Design review of a minibinder against a bacterial thioredoxin-like fold protein

A loop proline, with an isoleucine beside it, formed the nonpolar centre of the binding site on this target, a bacterial thioredoxin-like fold domain-containing protein. All structures were computed, as was every judgment of whether binding rose, fell or held; nothing was measured.

Target sequence: MTRIRLFTHPICQGCTEALALVEQLARSEPALEVEVISLATPRGRTMAQEAGVVVVPTLVVDGERFVGVPSWEELCTLVQRASRSGGAA

Starting minibinder, 71 residues: NNNMSPEEVAAFVRREAAKVRDALLNSKDPSLRSMAPWLRISVEQMIAEDPYTARKEFEALKKVIEAPLAA

Folding the sequences together gives this model.
């Protein structure tokens, strides 16, 4: 089970594109869970601080972080690296 | 002492957020229209965390969003 966190805000250039890519991947990867985290909320701001997120959109998967809107290949790489983070170099 | 229940506060915040969301959806600017679903997501997360805090947080967010709507 892999959780991808998309950090967002209502005022966000690129968040719609980022979500569309993530949801497209999740449709083909049933083990992928998507969590949308709004920086407009106290909890979202706390989570962003803990993950080192300062801009939106930012994707975080198990300690791997991508700032901005990824390409499809970058998104797939991010998730694959996170899936391997427990053992592979 | 006229205290609103958590459910009553949540309903109030949702009603006020719906007005802002409708204004965004009616904008001729596609970037403003695209904010509408993100506003809904933010408001629901605020309410789920704490309805009373959500009222304060929504008022702050509303000010930020209404500036571009007025343009």
């Amino acid at each position: 089970m892999t959780r991808i966190r998309l950090f967002t805000h209502p005022i966000c250039q690129g968040c719609t594109e980022a979500l569309a890519l993530v949801e497209q991947l999740a449709r083909s990867e049933p083990a992928l869970e998507v969590e949308v985290i709004s920086l407009a909320t106290p909890r979202g701001r706390t989570m962003a601080q803990e993950a080192g997120v300062v801009v939106v959109p930012t994707l975080v998967v198990d300690g791997e972080r991508f700032v901005g809107v990824p390409s499809w290949e970058e998104l797939c790489t991010l998730v694959q690296r996170a899936s391997r983070s427990g053992g592979a170099a | 002492n006229n205290n609103m229940s958590p459910e009553e506060v949540a309903a109030f915040v949702r009603r006020e957020a719906a007005k802002v969301r409708d204004a965004l959806l009616n904008s001729k600017d596609p970037s403003l229209r695209s904010m509408a679903p993100w506003l809904r997501i933010s408001v629901e997360q605020m309410i789920a965390e704490d309805p009373y805090t959500a009222r304060k947080e929504f008022e702050a967010l509303k000010k930020v969003i209404e500036a571009p709507l007025a343009a």

The binder's second and third helices gathered around target Pro10 and Ile11. The interface extended to target Thr16 on one helix and to target Pro42, Arg43 and Arg45 on another. A script made each variant by mutating the baseline, meaning the best binder so far.

Met35Gln with Ile65Glu was a large step backward in predicted binding. Binder Met35, on helix 2, had rested against target Pro10 and Ile11, and binder Ile65, on helix 3, against Ile11. The variant could not be placed reliably on the target. Polar side chains probably suited this greasy patch poorly, though neither mutation was tested alone.

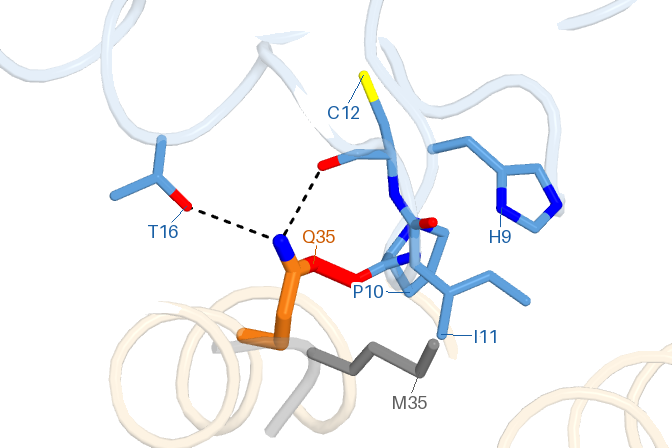
Met35Gln near target Pro10 and Ile11, with the old side chain gray, the new one orange and target residues blue. Only one of the repeated predictions is pictured each time, with dashes for its possible hydrogen bonds; some don't hold up in repeat predictions, and the text doesn't count them.

Glu57Met with Val64Leu badly hurt computed binding. On helix 3, binder Glu57 had lain against target Pro42 and formed a salt bridge with target Arg45, while binder Val64 touched target Ile11. No dependable complex emerged. Methionine cannot supply the bridge's negative charge, a plausible cause, but the larger leucine may have contributed.

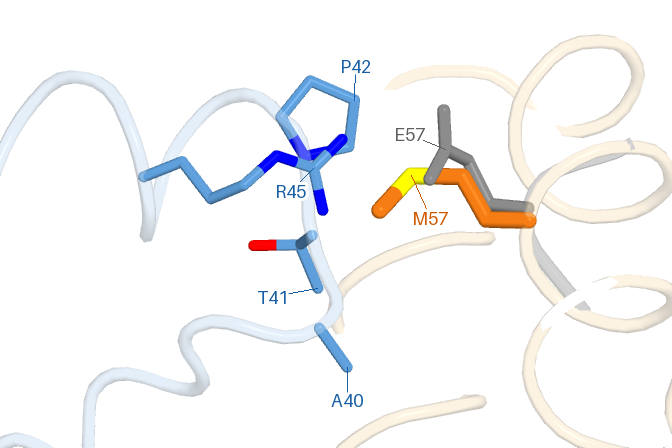
Glu57Met, overlaid on the earlier design's pose, near target Pro42 and Arg45.

Pro37Ile with Trp38Met tightened the modelled grip and became the baseline. On helix 2, binder Met38 kept the tryptophan's packing with target Thr8, Pro10, Cys15 and Thr16, but gave up target Leu19 and a hydrogen bond to Thr16. Binder Ile37 reached Thr16, where proline had made no lasting contact, and binder Ser34 gained a hydrogen bond to the same residue. Removing proline may also have steadied the helix, but the credit belonged to the pair.

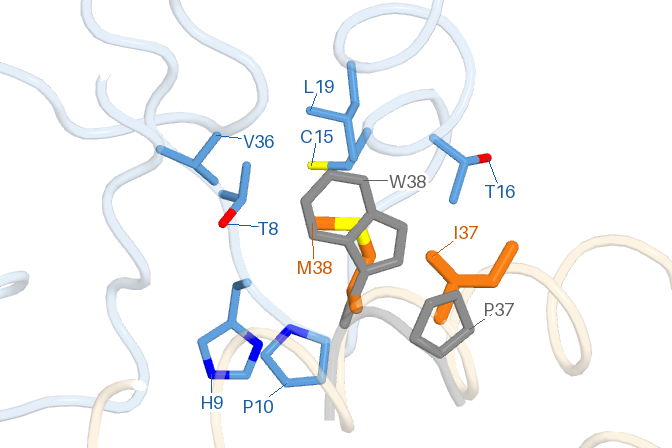
Trp38Met and Pro37Ile with target Thr8, Pro10, Cys15, Thr16 and Leu19.

With Glu57Phe, the hold on the target was expected to weaken sharply. The model found no trustworthy arrangement to replace the glutamate's contacts with target Pro42 and Arg45. A bulky, uncharged ring appeared to be a poor substitute for the arginine's acidic partner.

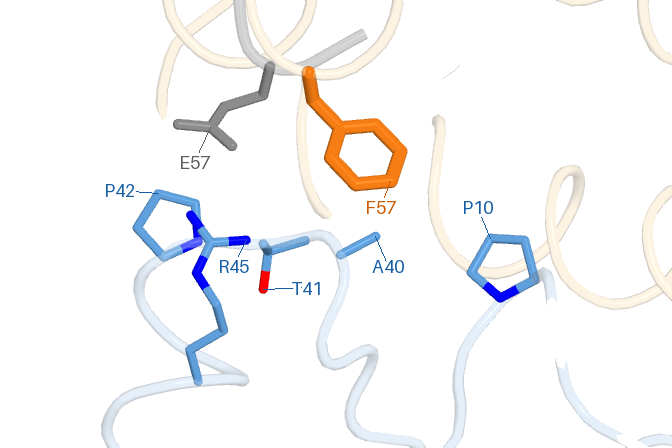
Glu57Phe, overlaid on the earlier design's pose, near target Pro42 and Arg45.

Against the baseline, Met46Tyr lost heavily on predicted affinity. Binder Met46, on helix 2, had leaned on target Ala40, and the variant's placement was uncertain. A rigid ring may not have fitted where a flexible chain did.

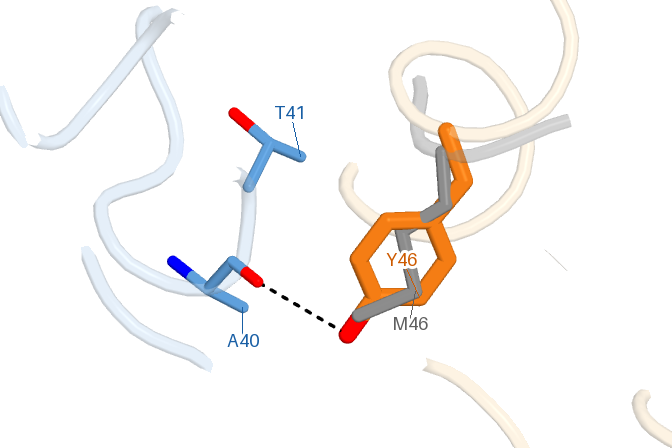
Met46Tyr beside target Ala40 and Thr41.

The model indicated that Glu57Pro weakened the interface. Proline still met target Pro42, but the salt bridge to target Arg45 was gone. This suggested that packing alone was insufficient, although proline could also have distorted helix 3.

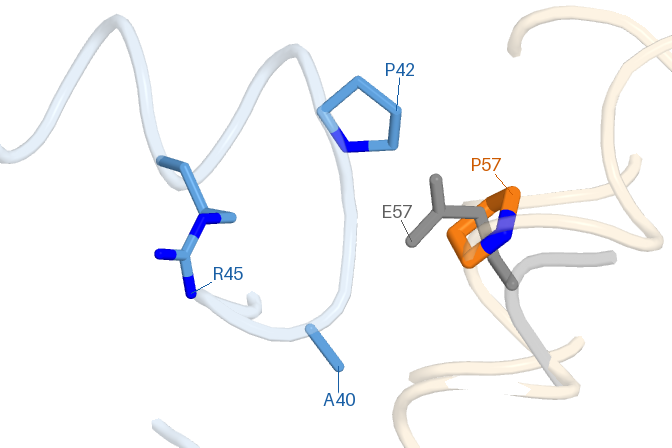
Glu57Pro with target Ala40, Pro42 and Arg45.

Met35Thr with Glu66Leu was an improvement in predicted binding, and both were carried forward. Binder Thr35 gave up methionine's contact with target Ile11, but stayed against target Pro10 and added a hydrogen bond to its backbone. Binder position 66, on helix 3, had no regular target partner before or after. The new bond was a likely explanation, though leucine may have helped through the fold.

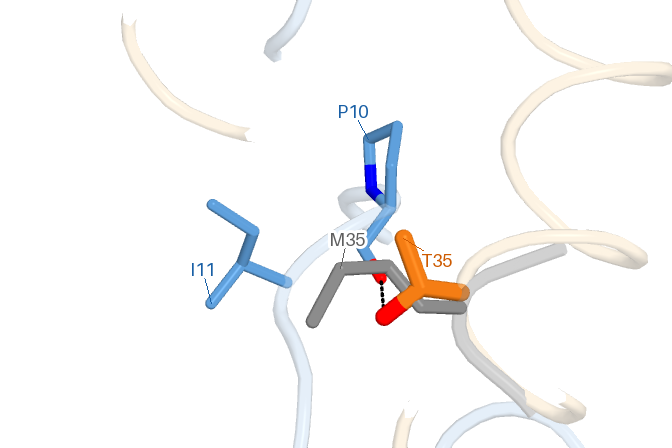
Met35Thr beside target Pro10 and Ile11.

Leu24Ala hurt computed binding. Neither side chain engaged the target from this helix 1 position. Elsewhere, binder Leu39 gained contact with target Pro10 and binder Met46 with target Thr41, so the contacts did not explain the loss. Alanine may have left the binder less well packed internally.

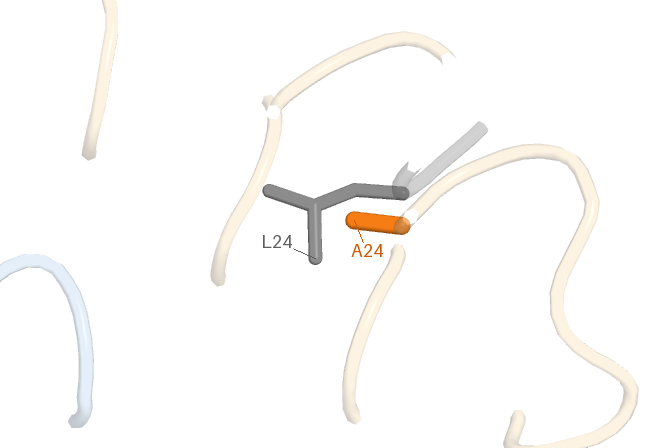
Leu24Ala, with no target residue near enough to draw.

Arg33Gln with Thr35Ile loosened the modelled grip. Binder position 33, on helix 2, made no consistent contact in either form. Binder Ile35 still touched target Pro10 but lacked the backbone hydrogen bond, and binder Glu57 lost its packing against target Pro42. Isoleucine branches like threonine but has no hydroxyl, so the result supported a role for that group without isolating it.

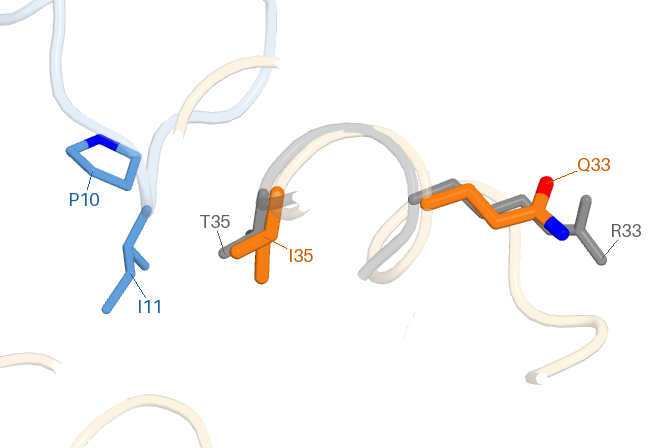
Thr35Ile and Arg33Gln with target Pro10 and Ile11.

With Glu57Val and Ile65Ser, binding was expected to weaken greatly. The old side chains had engaged target Pro42 and Arg45, and target Ile11, respectively, and the variant had no credible docked structure. Losing the charge pair, the nonpolar cover or both could have been responsible.

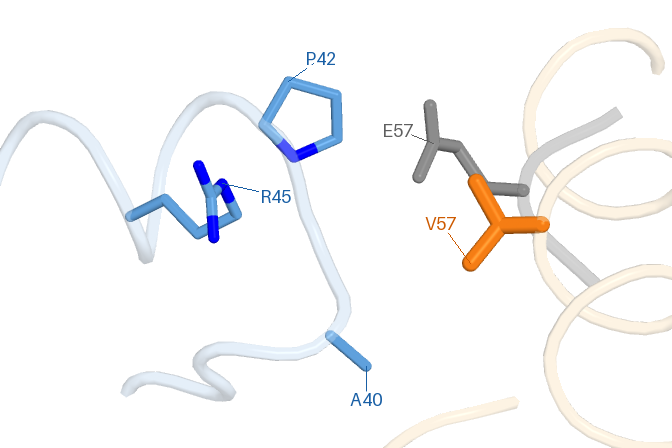
Glu57Val near target Ala40, Pro42 and Arg45.

Pro68Leu won on predicted affinity and joined the baseline. Late in helix 3, leucine reached target Ile11, where proline had made no stable contact. Binder Leu39 and Met46 also picked up target Pro10 and Thr41, respectively, but those gains had accompanied the loss with Leu24Ala too. Better burial of Ile11, or a more regular helix, seemed the likelier cause.

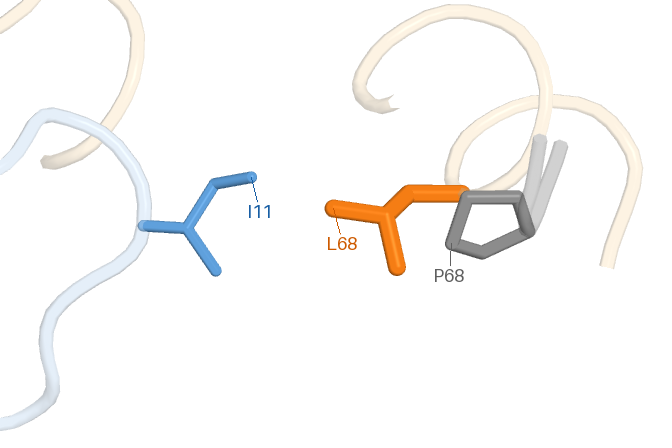
Pro68Leu beside target Ile11.

In the model, Lys62Arg with Val64Ile left the interface about as strong as before, and the baseline stood. Binder position 62, on helix 3, remained positive and uninvolved with the target. Binder Ile64 met target Ile11 as valine had, so the extra carbon apparently added little.

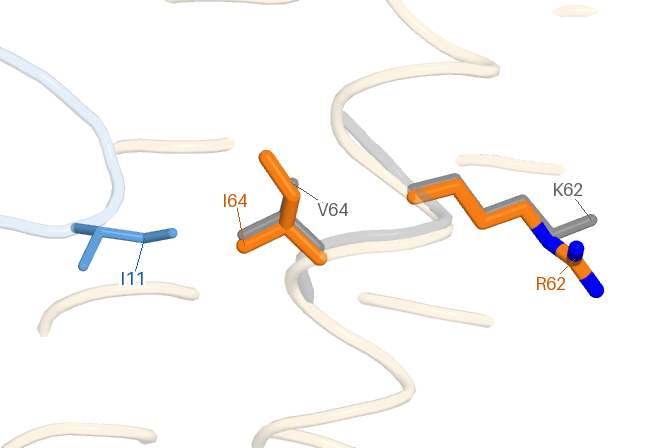
Val64Ile and Lys62Arg with target Ile11.

Ile41Val with Glu49Tyr, both on helix 2, was a major setback in predicted binding. Binder Glu49 had nestled against target Pro42 and Arg43 and hydrogen-bonded to the Arg43 backbone; tyrosine kept none of this. Binder Val41 settled against target Val36, which isoleucine had only grazed, while binder Leu39 lost target Pro10. Loss of the glutamate's anchoring was the probable cause, though it was not tested separately.

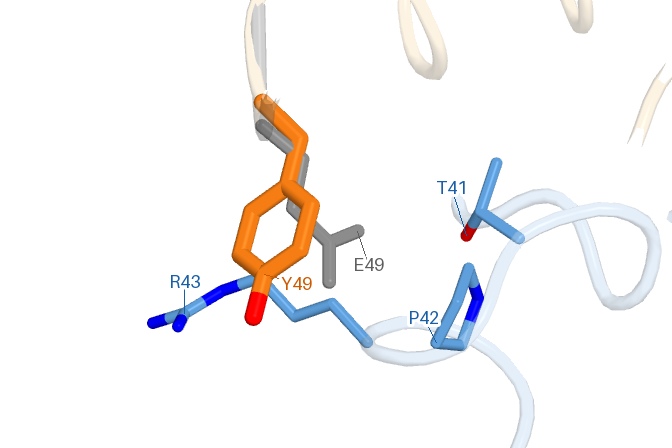
Glu49Tyr near target Thr41, Pro42 and Arg43.

Thr35Phe with Glu49Asp reduced computed binding. Binder Phe35 left target Pro10 for Ile11 and Cys12, and the shorter binder Asp49 traded glutamate's packing and backbone bond for a salt bridge with target Arg43. New contacts elsewhere, including hydrogen bonds to target Gln13 and Thr16, did not compensate. The original bonds to the target's backbone may have been worth more than their replacements.

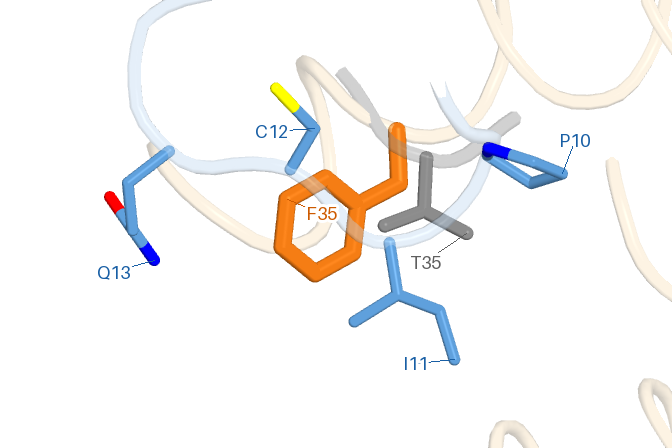
Thr35Phe with target Pro10, Ile11, Cys12 and Gln13.

Met38Val with Ile65Met slackened the modelled grip. Binder Val38 touched target His9 and Pro10 but no longer reached Thr8, Cys15 or Thr16. Binder Met65 made fuller contact with target Ile11 than isoleucine had, while binder Leu61 lost target Pro10. Valine was probably too short for the surface methionine had covered, although either mutation could have contributed.

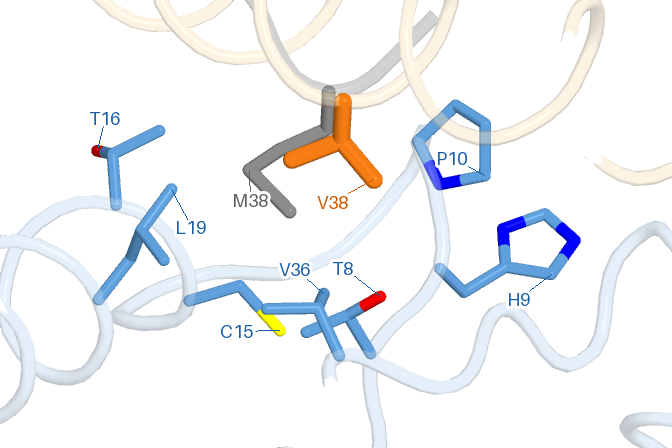
Met38Val among target Thr8, His9, Pro10, Cys15 and Thr16.

With Thr53Ile and Glu57Gln, the hold on the target was expected to weaken. Binder position 53, on helix 3, only brushed target Pro42 either way. Binder Gln57 stayed against Pro42 but offered target Arg45 a hydrogen bond in place of the salt bridge. Because glutamine nearly matches glutamate in shape, this again pointed toward charge.

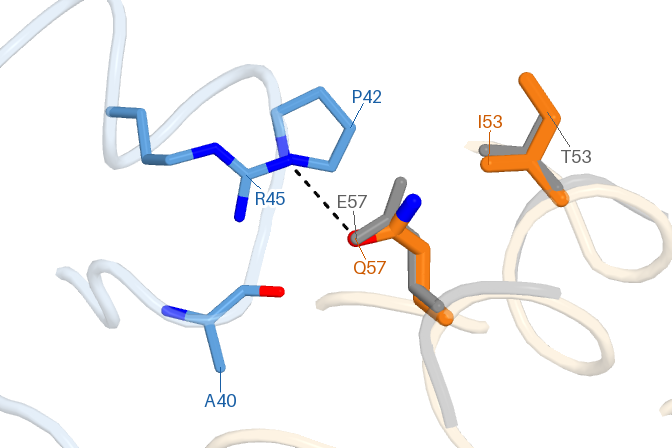
Glu57Gln and Thr53Ile with target Ala40, Pro42 and Arg45.

Arg21Ile with Ala60Lys beat the baseline on predicted affinity and was kept. Neither binder position, on helices 1 and 3 respectively, made persistent target contact before or after, so the contacts left this gain unexplained.

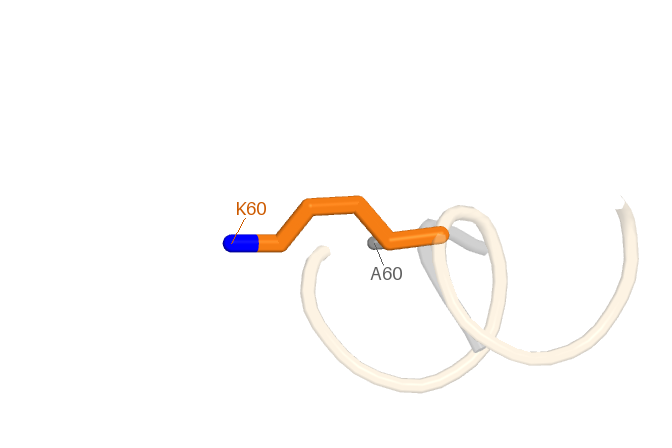
Ala60Lys, with no target residue near enough to draw.

That variant was the best overall, with a confidently modelled interface and far better predicted binding than the start. It carried Arg21Ile, Met35Thr, Pro37Ile, Trp38Met, Ala60Lys, Glu66Leu and Pro68Leu.

Final sequence: NNNMSPEEVAAFVRREAAKVIDALLNSKDPSLRSTAIMLRISVEQMIAEDPYTARKEFEKLKKVILALLAA

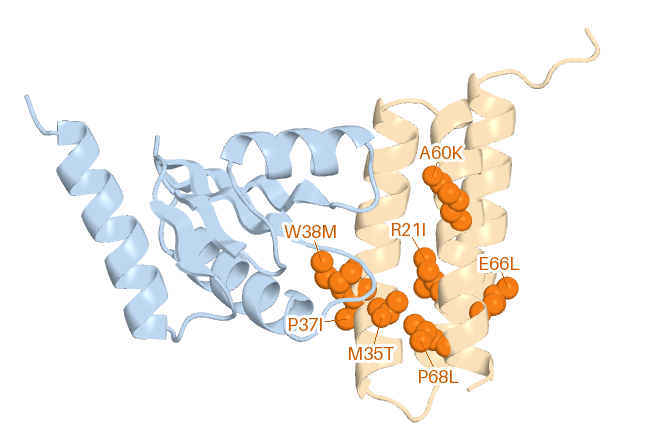
The final complex, with the target pale blue, the binder pale orange and side chains that differ from the start as orange spheres.

The predictions favored nonpolar cover over the target's loop, with binder Met38, Leu39 and Leu61 on target Pro10, and binder Val64 and Leu68 on target Ile11. At binder position 35 they favored a small hydroxyl side chain able to bond to the Pro10 backbone. Around target Thr16, the preferred combination was binder Ser34, Ile37 and the long, flexible Met38.

At the charged end of the site, the predictions favored glutamate at binder position 49, reaching the target's Arg43 backbone, and especially at 57, pairing with target Arg45. Every variant that replaced Glu57 fared worse. Binder Ser42 and Gln45 hydrogen-bonded to the target strand bearing Ser38, but were never varied. The computed results argued against tyrosine at binder position 46 and against trimming binder Leu24. Less directly, through paired mutations, they also disfavored polar residues at binder position 65, a short side chain at 38, and any swap that gave up the backbone hydrogen bonds from 35 and 49.